The starting design is a 92-residue helical minibinder that lays its third and fourth helices against a largely helical surface of the target, a LAGLIDADG homing endonuclease domain-containing protein from Candidatus Nanopusillus sp. Every structure and binding outcome described here comes from prediction, and none has been measured.

Target sequence: MKIVDENLAFITKDGQKLYSIVDLLLWLYFCNDEYFKYHVNENENHFYNWIKDVMGDKILAEKLRNVKDKEEMIRILKKYIFDIKNIKVEKESEIEVLLDFVKTFIKE

Starting binder sequence: SEEKEAKKYFEEAVEILEDFVDGEEKDIDKVLEKLVKIVKKVIKKFPGNKKIKKNFIFRLLSKVLFYLVESKKSSEVLKLGKKLTKEIKKMQ

Along the binder's third helix, Phe58 rests against target Leu26, Trp27 and Phe30, Leu65 meets target Val22, Leu26 and Leu98, and Phe66 covers target Met1 and Ile3. Binder Asn55 and Ser62 hydrogen-bond to target Gln16 and Asp23, respectively. The fourth helix follows the target's last helix, where binder Leu78 touches Glu94 and Leu98, and binder Lys82 forms a salt bridge with Glu94. Each variant is compared with the parent sequence, meaning the best design up to that point.

## Variant 1: Phe66Leu + Val69Thr

With Phe66Leu + Val69Thr, predicted affinity falls. Binder Leu66 still reaches target Met1 and Ile3, but Thr69 gives up valine's contacts with target Met1 and Ile81, keeping Phe82 and Lys85 and adding a backbone hydrogen bond to the latter. Binder Lys54 also loses its hydrogen bond to target Glu108. Both mutations reduce nonpolar surface, which may explain the decline, and neither is kept.

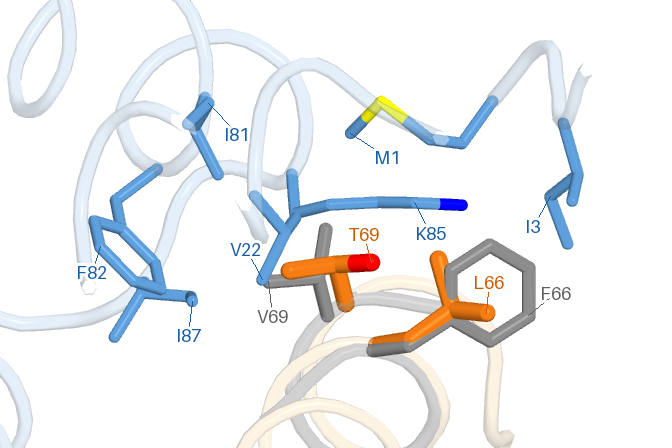
Phe66Leu and Val69Thr near target Met1, Ile3, Ile81 and Phe82, with old side chains in gray, new ones in orange and target residues in blue. Dashes in these pictures mark polar contacts in a single prediction; the discussion ignores those that don't recur across predictions.

## Variant 2: Leu65Ile + Phe66Tyr

Leu65Ile + Phe66Tyr is predicted to stabilize the complex. Binder Ile65 stays against target Val22 and Leu26 while trading Leu98 for Phe82. Tyr66 preserves the aromatic packing on target Met1 and Ile3 and adds a hydrogen bond to the Met1 backbone. Either the reshaped packing or the new bond could be responsible, and both mutations enter the parent sequence.

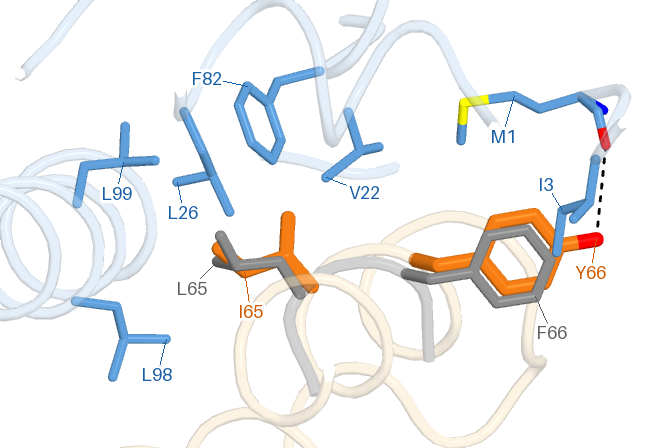
Leu65Ile and Phe66Tyr among target Met1, Ile3, Val22, Leu26, Phe82 and Leu98.

## Variant 3: Phe58His + Lys82Arg

Predicted affinity falls sharply with Phe58His + Lys82Arg. Binder His58 retains target Gln16, Leu26 and Phe30 and exchanges Asp23 for Ile106, but it puts a smaller, polar ring in mostly hydrophobic surroundings. On the fourth helix, Arg82 only grazes target Glu94, and the salt bridge is gone. Either change could be costly.

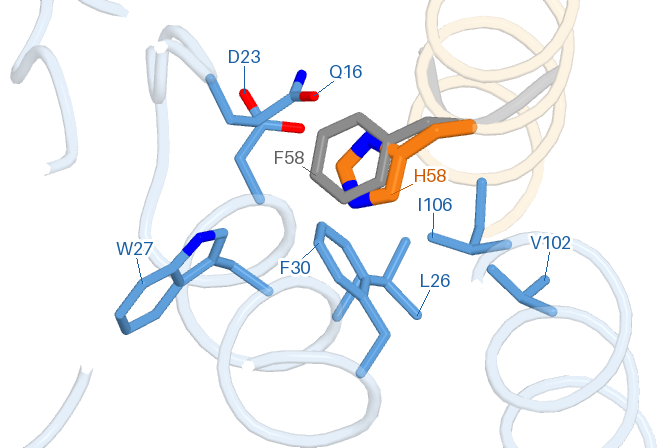
Phe58His beside target Gln16, Leu26, Phe30 and Ile106.

## Variant 4: Leu78Val + Lys89Arg

Leu78Val + Lys89Arg is predicted to destabilize the complex substantially. Binder Leu78 spans target Lys91, Glu94, Ile95 and Leu98, whereas the shorter valine reaches only Glu94. Arg89 lies more firmly against target Phe101 than lysine does, but binder Ile65 and Val69 both leave target Phe82. Lost hydrophobic packing is a plausible cause, although the two mutations cannot be separated.

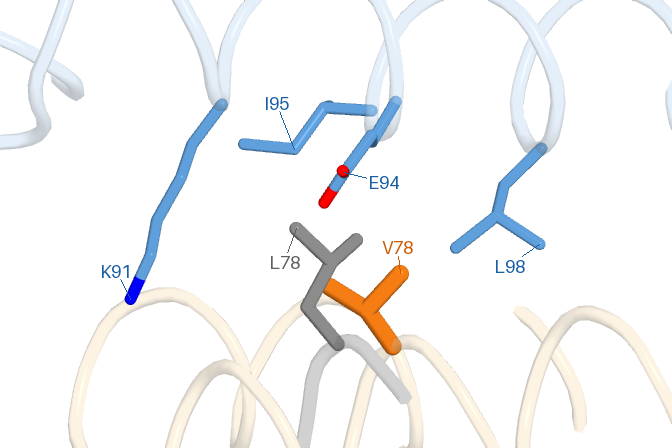
Leu78Val facing target Lys91, Glu94, Ile95 and Leu98.

## Variant 5: Asn55Ile + Phe58Val

Asn55Ile + Phe58Val brings a large fall in predicted affinity. Binder Ile55 touches target Gln16 but cannot form asparagine's hydrogen bond. Val58 abandons target Gln16, Asp23, Leu26 and Phe30 for Val102 and Ile106, and binder Ile65 loses target Leu26 and Phe82. A small branched side chain probably leaves much of the ring's space empty.

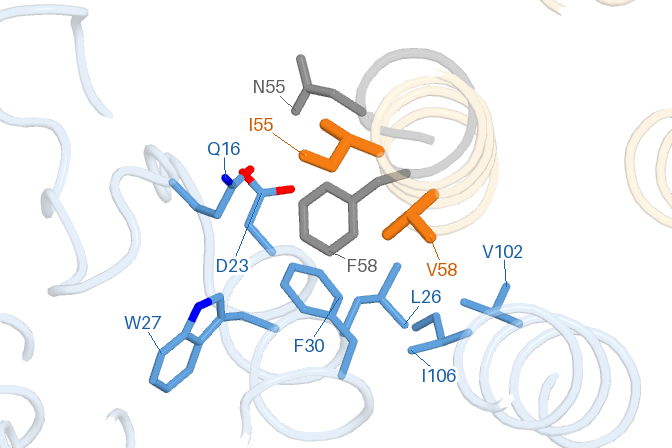
Asn55Ile and Phe58Val with target Gln16, Leu26, Phe30, Val102 and Ile106.

## Variant 6: Phe58Tyr + Lys89Arg

For Phe58Tyr + Lys89Arg, the prediction is a much less stable complex. Binder Tyr58 keeps most of phenylalanine's neighbors and hydrogen-bonds to the backbone of target Asp23, while Arg89 again meets target Phe101. Elsewhere, binder Ile65 and Val69 lose target Phe82, and binder Ser75 loses its bond to target Lys91. Accommodating the hydroxyl may shift the binder, though Arg89 could also contribute.

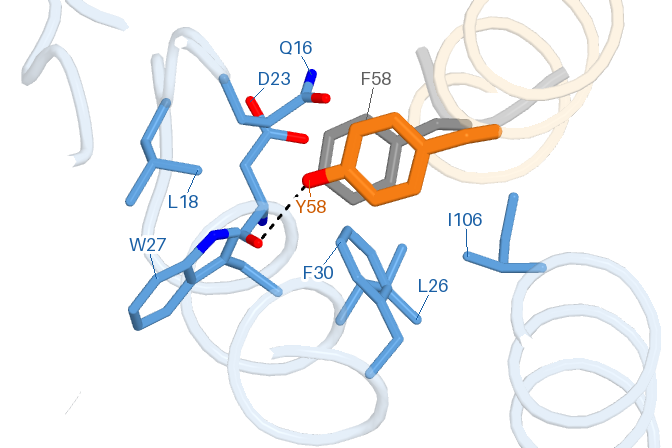
Phe58Tyr near target Gln16, Asp23, Leu26 and Phe30.

## Variant 7: Tyr66Leu + Thr85Glu

Under Tyr66Leu + Thr85Glu, predicted affinity falls steeply. Binder Leu66 contacts target Met1 and Ile3 without tyrosine's ring or backbone hydrogen bond, and nearby Val69 slips off target Met1 and Phe82. On the binder's fourth helix, Glu85 touches target Phe101 as threonine does, but places a negative charge beside that ring. Both look unfavorable on chemical grounds.

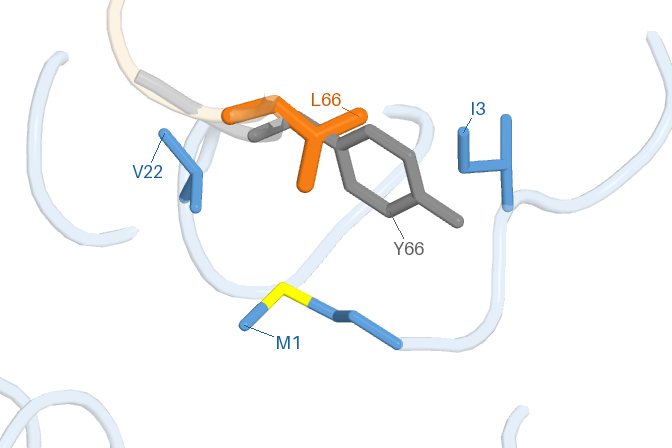
Tyr66Leu against target Met1, Ile3 and Val22.

## Variant 8: Ser62Asn + Glu70Tyr

Ser62Asn + Glu70Tyr is predicted to destabilize the complex severely. In the parent sequence, Ser62 hydrogen-bonds to target Asp23 and Glu70 to the backbone of target Met1. The variant cannot be placed on the target with confidence, so its contacts offer no explanation. Both replacements are larger, making crowding one possibility.

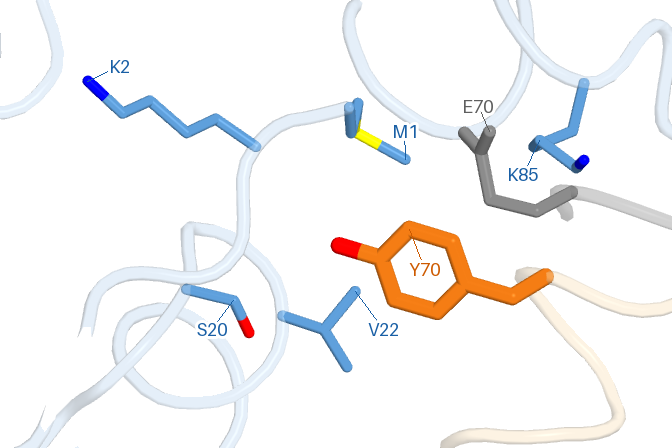
Glu70Tyr near target Met1, Lys2 and Lys85.

## Variant 9: Thr85Glu

With Thr85Glu alone, predicted affinity falls. Binder Glu85 still meets target Phe101, but binder Glu70 loses its hydrogen bond to target Met1 and Leu78 loses target Leu98. A carboxylate is presumably poorly solvated on this hydrophobic patch. The decline is smaller than in variant 7, suggesting that Tyr66Leu adds a cost of its own there.

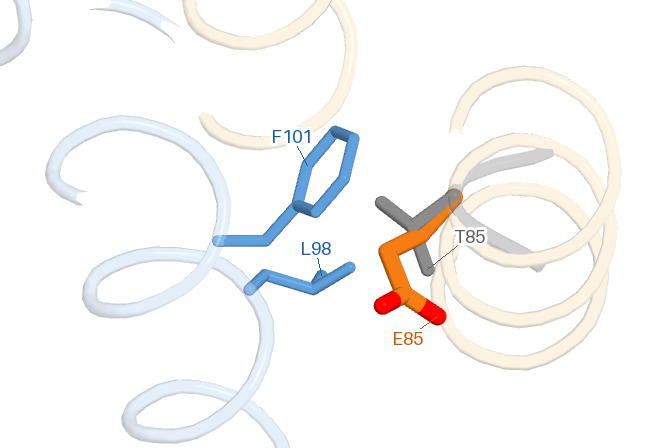
Thr85Glu beside target Leu98 and Phe101.

## Variant 10: Thr85Val

Thr85Val leaves predicted affinity essentially unchanged, and threonine stays. Valine has a similar shape and makes the same contact with target Phe101, so the hydroxyl seems dispensable. Binder Tyr66 also loses its hydrogen bond to target Met1 without an evident penalty, a reason not to rely too heavily on that bond.

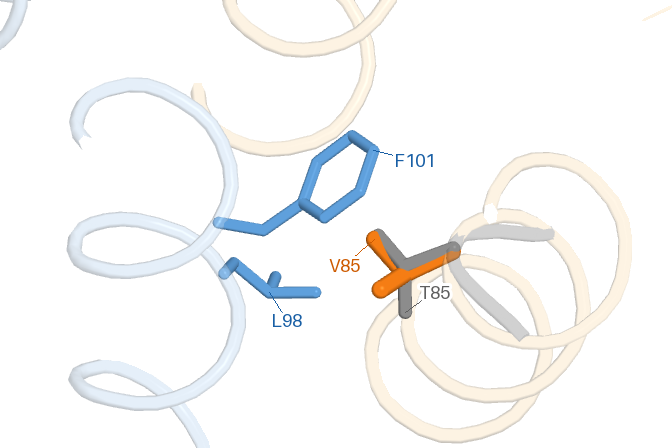
Thr85Val next to target Leu98 and Phe101.

## Variant 11: Lys54Arg + Lys82Leu

Predicted affinity rises with Lys54Arg + Lys82Leu. Binder Arg54 only brushes the target's C-terminal end, where lysine hydrogen-bonds to the Ile106 backbone. Leu82 sacrifices the salt bridge but lies against target Glu94 and Val97, and binder Phe58 regains target Trp27, although a few other contacts lapse. Hydrophobic packing may be worth more here than an exposed ion pair, but neither mutation is tested alone. Both are carried forward.

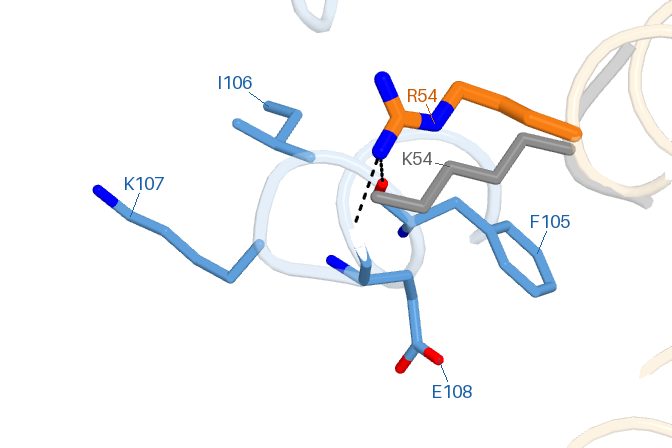
Lys54Arg near target Phe105, Ile106 and Glu108.

## Variant 12: Glu24Lys

Glu24Lys makes no appreciable difference to predicted affinity and is not kept. The position lies in a binder loop, and neither side chain touches the target consistently, which probably explains why reversing the charge matters so little.

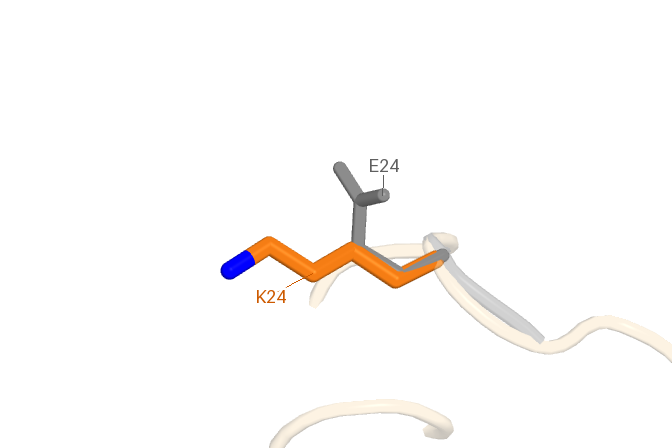
Glu24Lys, with no target residue close enough to be drawn.

## Variant 13: Phe58Met + Leu82Phe

Phe58Met + Leu82Phe is predicted to destabilize the complex markedly. Binder Met58 holds target Gln16, Leu26 and Phe30 but loses Asp23 and Trp27. The binder's new Phe82 keeps target Val97 and loses Glu94. Both replacements are hydrophobic, so shape is the likelier problem; a flexible methionine, for instance, cannot reproduce a flat ring.

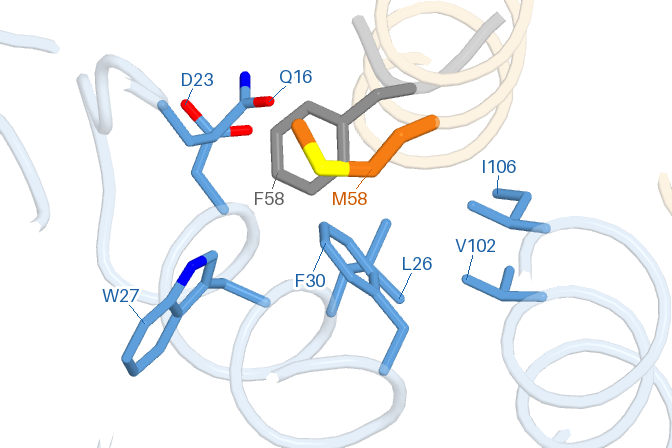
Phe58Met among target Gln16, Asp23, Leu26, Trp27 and Phe30.

## Variant 14: Leu61Phe

With Leu61Phe, predicted affinity rises. Binder Leu61 touches only target Leu98 in the parent sequence, while phenylalanine reaches Leu98, Phe101 and Val102. Binder Leu78 and Leu82 also gain target Leu98, as Ile65 lets go of it. This single mutation earns the credit, most likely by filling hydrophobic space that leucine leaves open, and it joins the parent sequence.

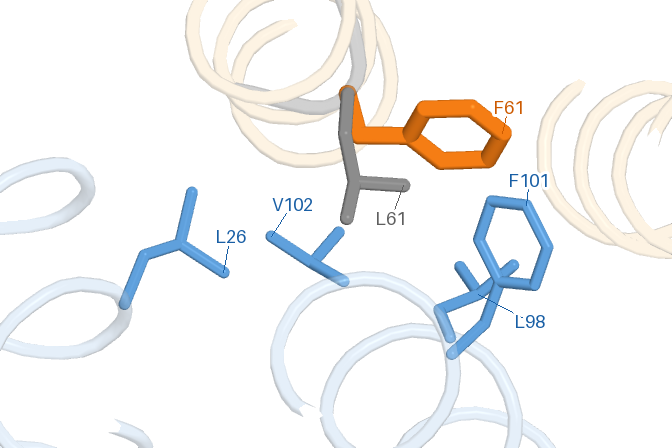
Leu61Phe facing target Leu26, Leu98, Phe101 and Val102.

## Variant 15: Leu78Ile

Predicted affinity holds about level with Leu78Ile, so leucine remains. Binder Ile78 keeps target Lys91 and Glu94 but loses Ile95 and Leu98. Binder Phe61 also loses target Leu98, while Leu68 picks up target Phe82. The contacts do not readily explain this tolerance, and they caution against blaming variant 4 solely on the similar losses at position 78.

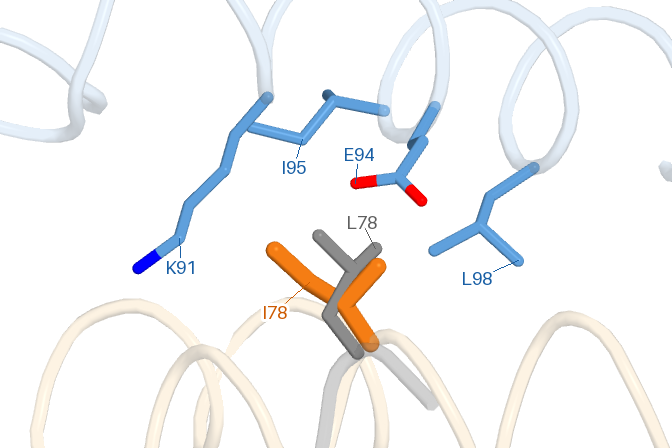
Leu78Ile beside target Lys91, Glu94, Ile95 and Leu98.

## Variant 16: Arg54Ala + Leu78Met

Arg54Ala + Leu78Met has little effect on the predicted stability of the complex and is not adopted. In the current parent sequence, Arg54 hydrogen-bonds to the backbone of target Ile106; alanine retains only the packing. Binder Met78 covers target Glu94, Ile95 and Leu98, and binder Arg59 gains a salt bridge to target Asp23. Unless gains and losses cancel, the long side chain at position 54 contributes little.

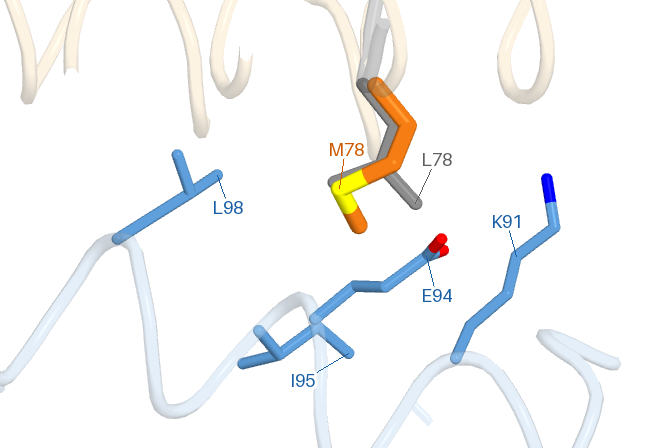
Leu78Met against target Lys91, Glu94, Ile95 and Leu98.

## Variant 17: Phe58Tyr + Val69Thr

Phe58Tyr + Val69Thr makes predicted affinity fall a long way. Binder Tyr58 again hydrogen-bonds to the backbone of target Asp23, but loses Trp27. Thr69 keeps target Phe82 and trades Met1 for Ile81, and binder Leu68 leaves target Ile95. Each mutation introduces a hydroxyl among hydrophobic neighbors, and the new bond apparently does not repay the cost.

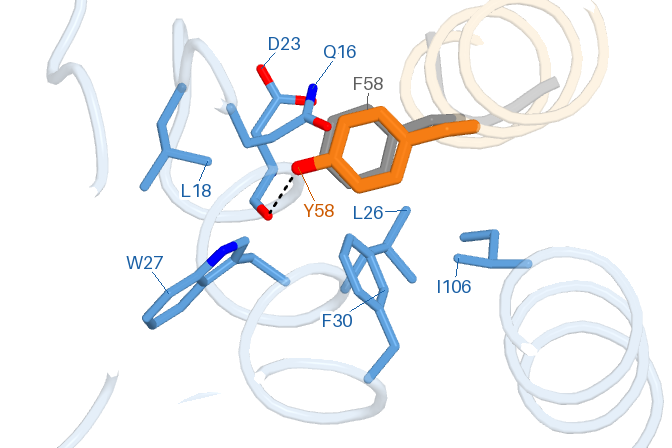
Phe58Tyr with target Asp23, Leu26, Trp27 and Phe30.

## Variant 18: Glu70Leu

Glu70Leu leaves predicted affinity about where it is, and glutamate is retained. Binder Leu70 touches target Met1 without glutamate's hydrogen bond. Meanwhile, binder Val69 gains target Ile81 and Ser71 makes a backbone hydrogen bond to target Lys85, which may compensate.

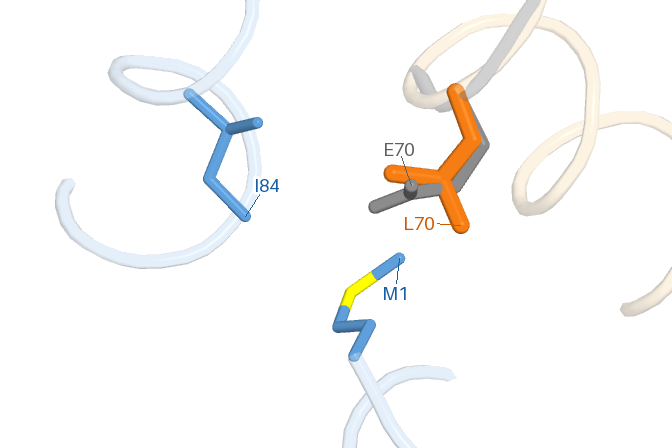
Glu70Leu near target Met1 and Ile84.

## The final design and what the target favors

The best design is variant 14, which carries Lys54Arg + Leu61Phe + Leu65Ile + Phe66Tyr + Lys82Leu. Its interface is modelled with confidence, and its predicted affinity is far above that of the starting design.

Final binder sequence: SEEKEAKKYFEEAVEILEDFVDGEEKDIDKVLEKLVKIVKKVIKKFPGNKKIKRNFIFRLFSKVIYYLVESKKSSEVLKLGLKLTKEIKKMQ

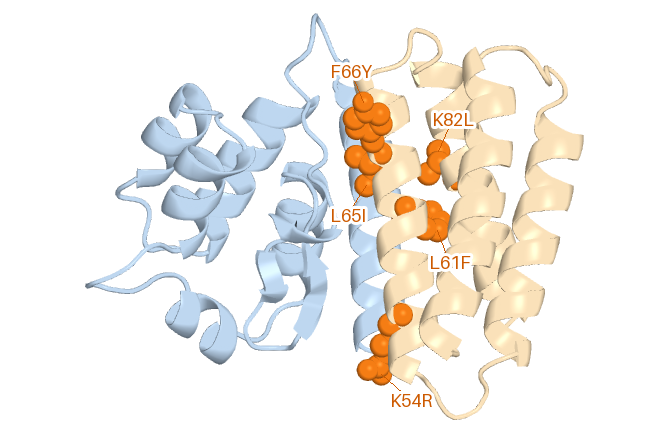
The final complex, with the target in pale blue, the binder in pale orange and side chains that differ from the start as orange spheres.

The predictions favor a closely fitted hydrophobic face on the binder's third helix. Phenylalanine suits position 58, against target Leu26, Trp27 and Phe30: every replacement comes with a large predicted loss, though always alongside another mutation. The clearest gain is phenylalanine at 61, against target Leu98, Phe101 and Val102. Isoleucine at 65 and tyrosine at 66 are favored as a pair, with valine at 69 extending the packing to target Met1 and Phe82. Asn55 and Ser62 supply hydrogen bonds worth preserving, although neither is tested alone.

On the binder's fourth helix, the predictions accept leucine, isoleucine or methionine at 78, favor leucine at 82 alongside Arg54, and allow threonine or valine at 85. Binder positions 24, 54 and 70 appear more forgiving. The predictions argue against a negative charge beside target Phe101 and, less directly, against shrinking the side chains at 58, 66 and 78 or adding polar groups at 58 and 69, even for an extra hydrogen bond.